# Fitting a minibinder to a halobacterial DUF541 protein

The surface this binder covers, on a DUF541 domain-containing protein from Halobacteria, consists of helices and a short, proline-rich stretch of loop. It mixes nonpolar side chains with acidic and basic ones. All structures and outcomes described here are predictions from a structural model, and none has been verified by experiment.

Target sequence: MYEIAADPRTNRLHLSFTGRMDRAEMETAADETVAAAERLRDGFDIVNDLSGFTPPSPEAAEPIKRAQAELKEMGVDRVVRVTDGETSQVVVNAFERRSQDVGYSGETADSVAEAERKLDEKEVAGYASA

Starting binder, 89 residues: PSLKEKALEFLDALVPDKKKKDELKNIFLKAADDIEEEVKKIPNEEEAKKKKEEMVKIKAKLLYEDVKKKGGKRSEEEFTSLFMFAMLN

The predicted pose of the binder on its target:
Amino acid sequence: MYEIAADPRTNRLHLSFTGRMDRAEMETAADETVAAAERLRDGFDIVNDLSGFTPPSPEAAEPIKRAQAELKEMGVDRVVRVTDGETSQVVVNAFERRSQDVGYSGETADSVAEAERKLDEKEVAGYASA
Amino acid sequence: PSLKEKALEFLDALVPDKKKKDELKNIFLKAADDIEEEVKKIPNEEEAKKKKEEMVKIKAKLLYEDVKKKGGKRSEEEFTSLFMFAMLN
């Protein structure tokens, strides 16, 4: 199960993945993620909630790799991944390795609220440096 | 990262109990070594990728049995999916 929402007001992409997803579901989610990001501006951030996510298909990484490459080209700035423990950490580690391959790194948070707070802190710091 | 590093990262994420993790470490490292040694012998990239996928699946089934003996609660299908996801990415 997945939910994808672009919020142009904050220039953020919100992703939520739960339960078992096969390759076909991951392909659909990847396509929708890229489509949603098209409504955002260069330098957008991502909150990726992977709590309870368990990929049921060993091939699920291919759609993830493709989406990450496209999001990099579209100008992703920060990514914060939300994890709830063991299963999410296996997935988070694989997401991080793939994003590093295409030239960006993510942060980790224990909740969506913490992820949002981290993104808010960077925006304030960036203005203060100007 | 190497296949050994991926195998240990997977084990660390999957089995937080230090004693159980330490007892499983060598068989995970050996599984990664076996895969790497066989894949390195294959010069064709597409053939090497197929061999890697085949061996990762075979090793997952073997490792699953040992993790289950240590109190692992996951089904074989779930364990295999996670292991393949971790090792092939």

Each round mutates the template, meaning the best design so far. Mutations always refer to the binder.

## Round 1: E77T/E78S

Q: Glu77 and Glu78 lie in the binder's fourth helix. They have no reliable contacts, because the model cannot settle on how the starting design docks. Is E77T/E78S likely to be harmful to binding?

A: No, likely neutral. The placement stays uncertain with these smaller, uncharged side chains, and the template is unchanged.

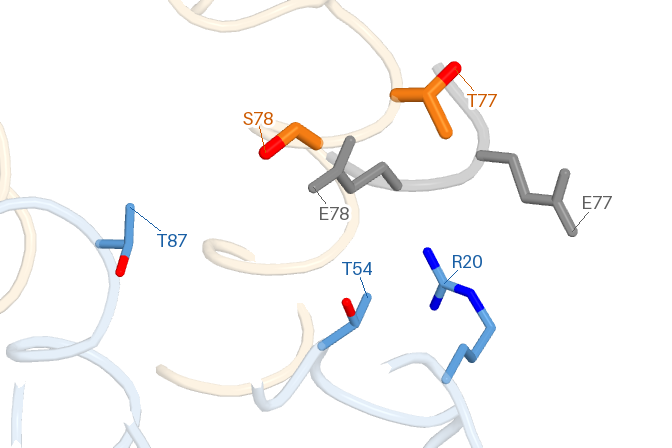
E77T/E78S with target Arg20, Thr54 and Thr87, showing old side chains in gray, new ones in orange and target residues in blue. Each close-up shows one of several predicted models, with close polar atoms joined by dashes; a bond that most other predictions lack is treated as absent in the text.

## Round 2: A13V/N89F

Q: Neither Ala13, in the binder's first helix, nor Asn89, at its C-terminus, has a dependable partner. Is the A13V/N89F variant predicted to bind more tightly than the template?

A: Yes, far more tightly, and it becomes the template. Val13 rests against target Glu86 and Gln89. Phe89 nestles among target Ala61, Ile64, Lys65, Ala94, Phe95 and Arg98, with a backbone hydrogen bond to Arg98. Burying a ring in this largely nonpolar pocket plausibly anchors the binder, although this round cannot separate the two mutations.

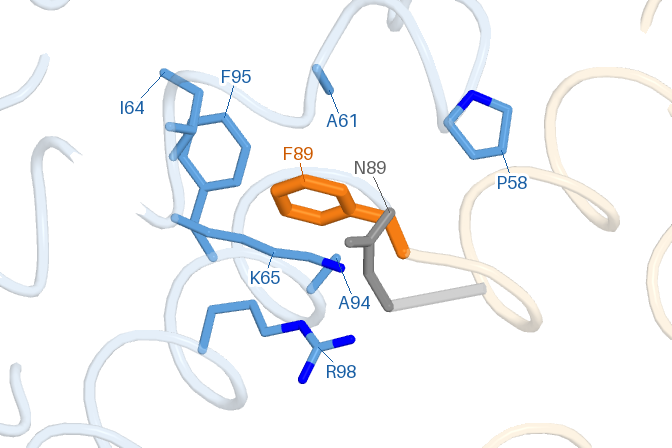
N89F with target Pro58, Ala61, Ile64, Lys65, Ala94, Phe95 and Arg98.

## Round 3: K6F/F89I

Q: Binder Lys6, in the first helix, leans on target Arg97, close to the like charges of Arg97 and Arg98. Binder Phe89 occupies the pocket. In your opinion, does K6F/F89I push predicted affinity up or down?

A: Down, by a lot, so the template stays. Phe6 still touches Arg97. Ile89 meets target Pro58 but no longer reaches Ile64, Lys65 or Phe95. An underfilled pocket is a reasonable suspect, though neither mutation is tested alone.

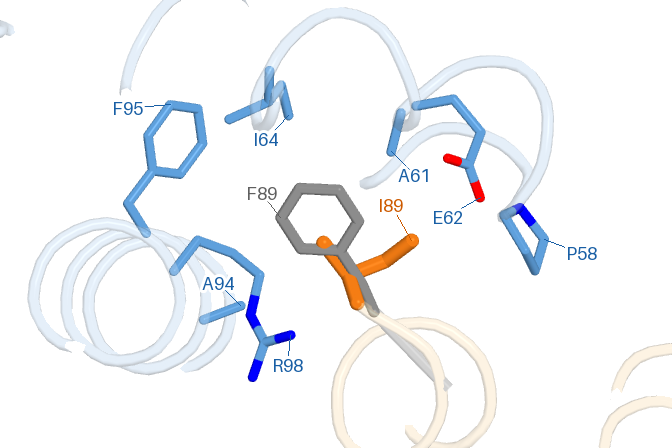
F89I with target Pro58, Ala61, Ile64, Ala94, Phe95 and Arg98.

## Round 4: K6I

Q: Binder Lys6 still lies against target Arg97, with Arg98 nearby. Is K6I likely to be harmful to binding?

A: No, likely neutral. Ile6 keeps the Arg97 contact, and removing the positive charge brings no clear benefit here. The template retains Lys6.

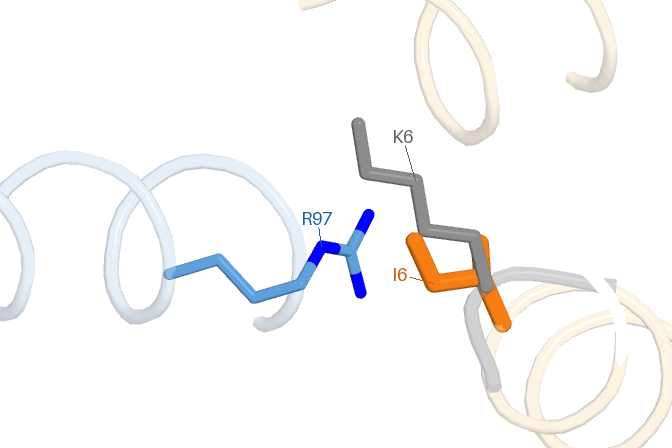
K6I with target Arg97.

## Round 5: P16H

Q: Binder Pro16, in the loop after the first helix, makes no lasting contact with the target. Is the P16H variant expected to bind more tightly than the template?

A: Yes, more tightly, and His16 is carried forward. It forms a hydrogen bond with target Glu86. Proline has no donor to offer that carboxylate, which probably explains the gain.

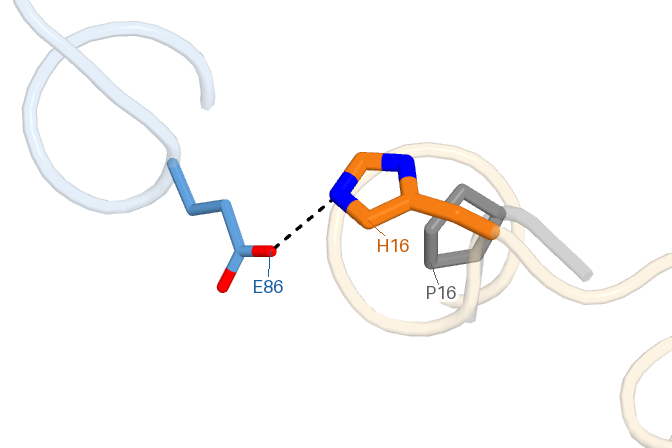
P16H with target Glu86.

## Round 6: L88I

Q: Binder Leu88, at the end of the fourth helix, sits against target Pro58. Would you say L88I moves modelled affinity up or down?

A: Neither direction, it seems. Ile88 touches the same proline, suggesting that either nonpolar shape serves. Leu88 stays.

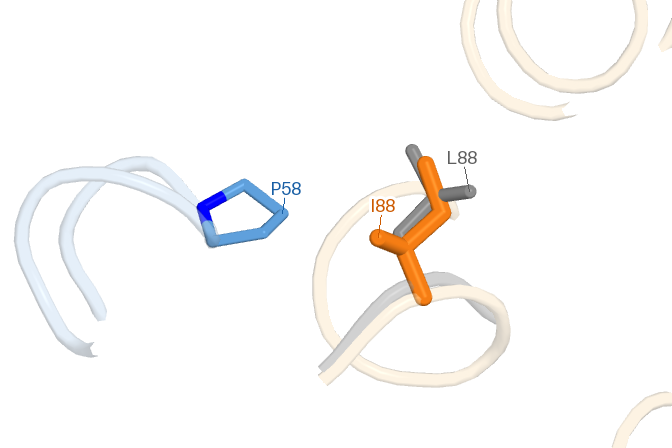
L88I with target Pro58.

## Round 7: E9H/R74K

Q: Binder Glu9, in the first helix, touches target Asn93 and forms a salt bridge with Arg97. Binder Arg74, in a loop, lies against target Glu86 and pairs with its charge. Is E9H/R74K likely to be harmful to binding?

A: Yes, likely harmful, and both mutations are dropped. His9 hydrogen-bonds to Asn93 but gives up the Arg97 salt bridge. Lys74 keeps the bridge to Glu86 without arginine's close packing. Either loss could be responsible.

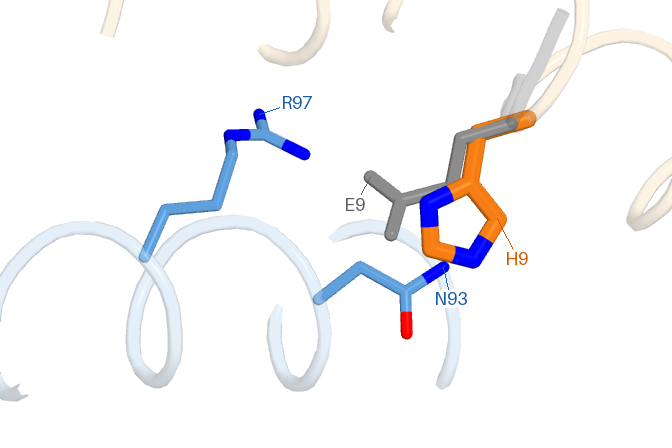
E9H with target Asn93 and Arg97.

## Round 8: K6I

Q: In the template that now carries His16, binder Lys6 remains beside target Arg97 and Arg98. Is the K6I variant predicted to bind more tightly?

A: Yes, more tightly, and Ile6 joins the template. It packs against Arg97 without a repelling charge, which may be why it helps. The same contacts brought no gain in round 4, however, so the benefit may depend on His16 or reflect variation between predictions.

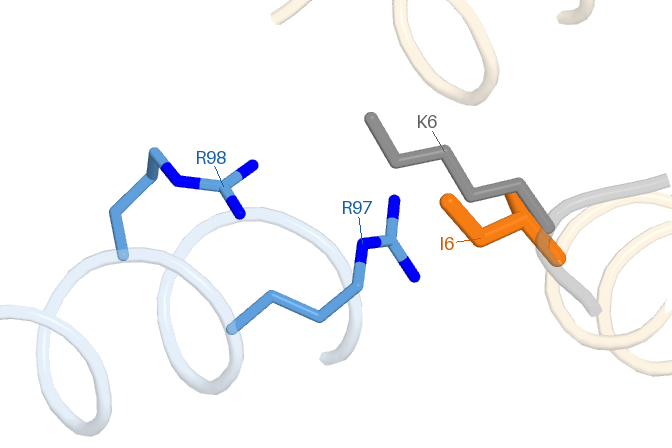
K6I with target Arg97 and Arg98.

## Round 9: V13A/F89N

Q: Binder Val13 touches target Glu86 and Gln89. Binder Phe89 fills its pocket, now also touching target Pro58, and makes backbone hydrogen bonds to Lys65 and Arg98. Do you think V13A/F89N sends predicted affinity up or down?

A: Sharply down, and the template stands. Ala13 touches target Gln89 and Val90, while Asn89 finds no stable partner. Binder Phe85 also shifts, leaving target Pro58 for Phe53 and Ile64. The emptied pocket is the likely cause, though the mutations act together here.

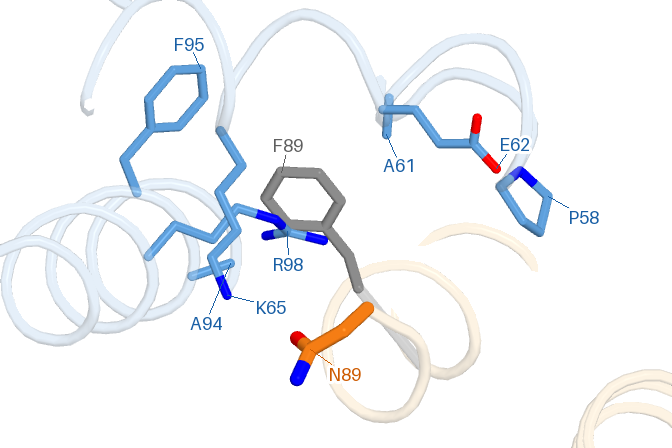
F89N with target Pro58, Ala61, Lys65, Ala94, Phe95 and Arg98.

## Round 10: F89W

Q: Binder Phe89 lies in the pocket lined by target Ala61, Ile64, Ala94 and Phe95. Is F89W likely to be harmful to binding?

A: Yes, likely harmful, so Phe89 stays. Trp89 keeps the same partners and adds a hydrogen bond to the backbone of target Ala61. However, binder Phe85 loses target Pro58 and Phe95, suggesting that the larger ring disturbs neighboring packing.

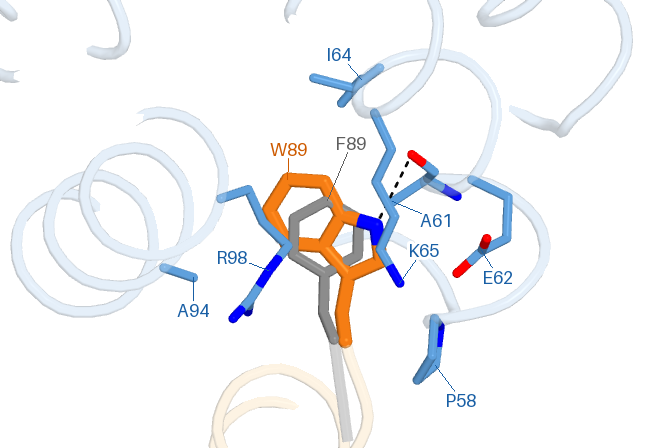
F89W with target Pro58, Ala61, Ile64, Lys65, Ala94 and Arg98.

## Round 11: L82F

Q: Binder Leu82, in the fourth helix, fits against target Pro55, Thr87 and Val90. Is the L82F variant expected to bind more tightly than the template?

A: No, much less tightly, and it is set aside. Phe82 meets the same residues, but binder Arg74 loses a hydrogen bond to target Thr87, and binder Phe85 leaves Pro58. The rigid ring probably nudges its neighbors out of place.

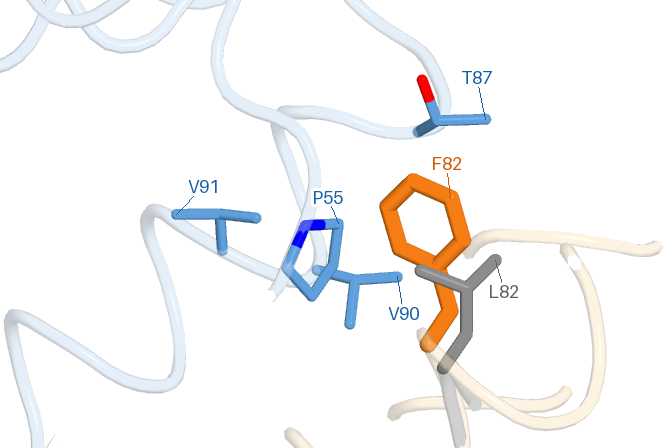
L82F with target Pro55, Thr87, Val90 and Val91.

## Round 12: L82W

Q: Binder Leu82 again starts against target Pro55, Thr87 and Val90. What is your view: does L82W push computed affinity up or down?

A: Down, so Leu82 remains. Trp82 misses Val90, binder Val13 and His16 lose target Glu86, and binder Arg74 loses its hydrogen bond to Thr87. Aromatic rings seem to fit poorly here, though the contacts do not explain why the larger tryptophan costs less than phenylalanine.

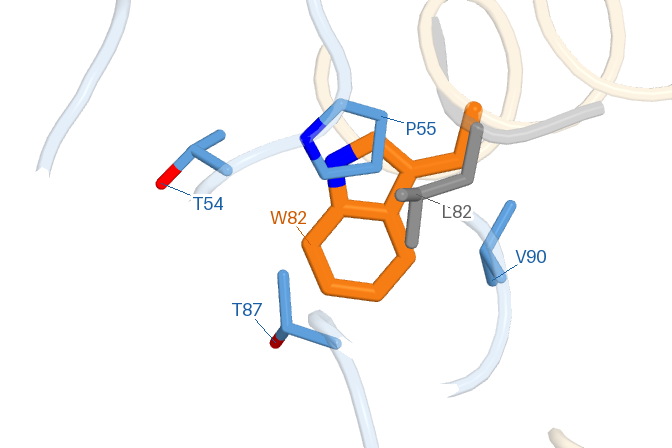
L82W with target Thr54, Pro55, Thr87 and Val90.

## Round 13: I6Y

Q: Binder Ile6 rests on target Arg97. Is I6Y likely to be harmful to binding?

A: No, likely neutral, and Ile6 is kept. Tyr6 holds the Arg97 contact and hydrogen-bonds to target Arg98, while binder Pro1 loses touch with Arg97. The gain and loss may cancel.

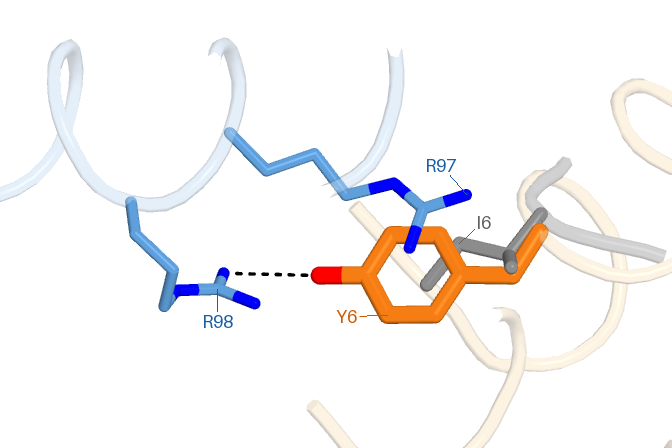
I6Y with target Arg97 and Arg98.

## Round 14: F89N

Q: Binder Phe89 spans the pocket from target Pro58 to Arg98. With Val13 left in place, is the F89N variant predicted to bind more tightly than the template?

A: No, far less tightly, and the template holds. Asn89 manages only a hydrogen bond to Arg98, and binder Phe85 loses target Pro58 and Phe95. This isolates position 89: a small polar side chain apparently cannot replace the buried ring.

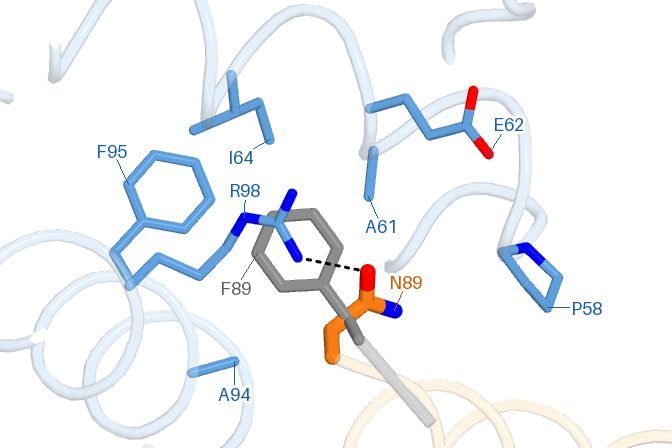
F89N with target Pro58, Ala61, Ile64, Ala94, Phe95 and Arg98.

## Round 15: E9T/L14K

Q: Binder Glu9 touches target Asn93 and pairs with Arg97. Binder Leu14, in the same helix, only grazes target Glu86 and Val90. Would you expect E9T/L14K to push affinity up or down?

A: Far down in the model, and neither mutation is kept. Thr9 scarcely reaches Asn93 or Arg97, and Lys14 merely brushes Glu86. Binder His16 and Arg74 lose their bonds to Glu86, and Val13 leaves target Gln89. Polar contacts seem to unravel across this patch, but the blame cannot be divided.

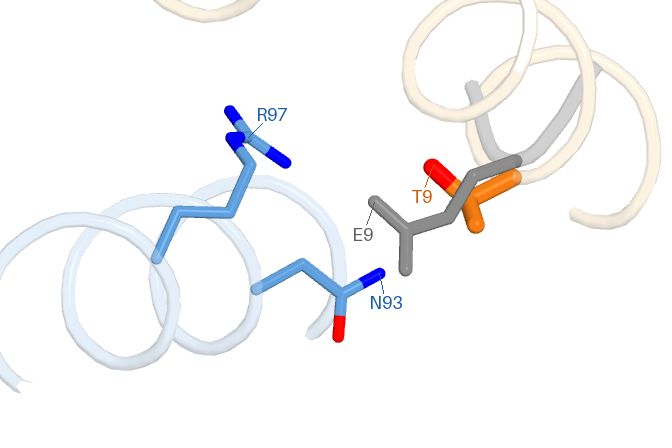
E9T with target Asn93 and Arg97.

## Round 16: E53Y

Q: Binder Glu53, in the third helix, lies near the like charge of target Glu59. Is E53Y likely to be harmful to binding?

A: No, likely neutral, and Glu53 stays. Tyr53 removes the charge but hardly meets Glu59, while binder Phe85 loses target Pro58. Any repulsion here is probably minor.

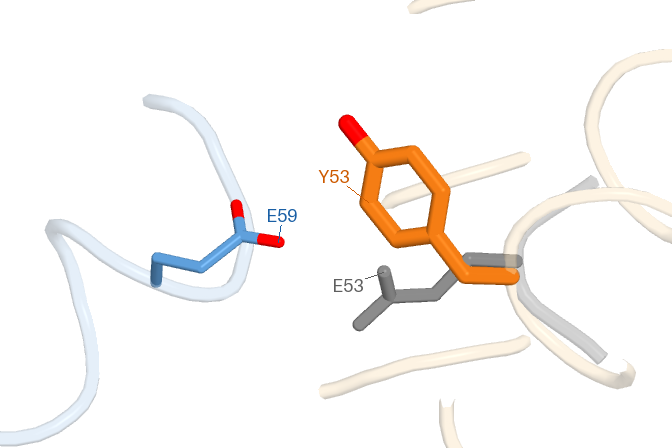
E53Y with target Glu59.

## The resulting design

The best design is the template from round 8, carrying K6I/A13V/P16H/N89F. It docks confidently in the model and is predicted to bind far better than the start.

Final sequence: PSLKEIALEFLDVLVHDKKKKDELKNIFLKAADDIEEEVKKIPNEEEAKKKKEEMVKIKAKLLYEDVKKKGGKRSEEEFTSLFMFAMLF

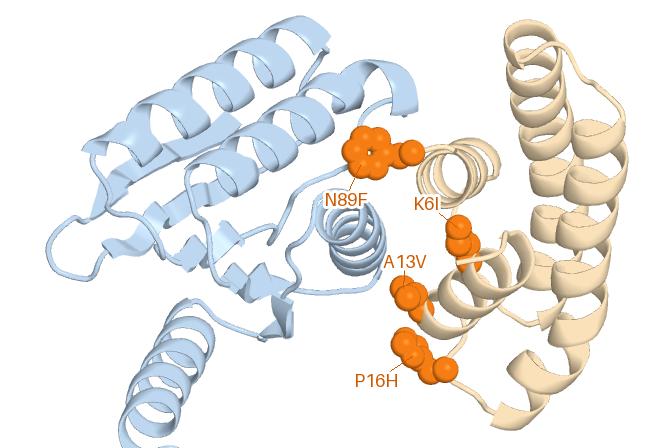
The whole final complex, with the target in pale blue, the binder in pale orange and side chains that differ from the start as orange spheres.

## What this target wants

Above all, the predictions favor phenylalanine at binder position 89, in the pocket around target Ala61, Ile64, Ala94 and Phe95. Asparagine and tryptophan both do worse, as does the design containing isoleucine. Binder Phe85 extends this nonpolar core, and Leu82 suits target Pro55, Thr87 and Val90 better than either aromatic tried. Position 88 accepts leucine or isoleucine.

Around the core, the predictions favor a hydrogen-bond donor at binder position 16 for target Glu86 and, tentatively, an uncharged side chain at position 6 beside target Arg97. Binder Val13, Glu9 and Arg74 look worth keeping, the last two for salt bridges to target Arg97 and Glu86, although each changes only in combination. Avoid emptying the pocket, breaking those charge pairs or adding bulk that displaces neighboring contacts.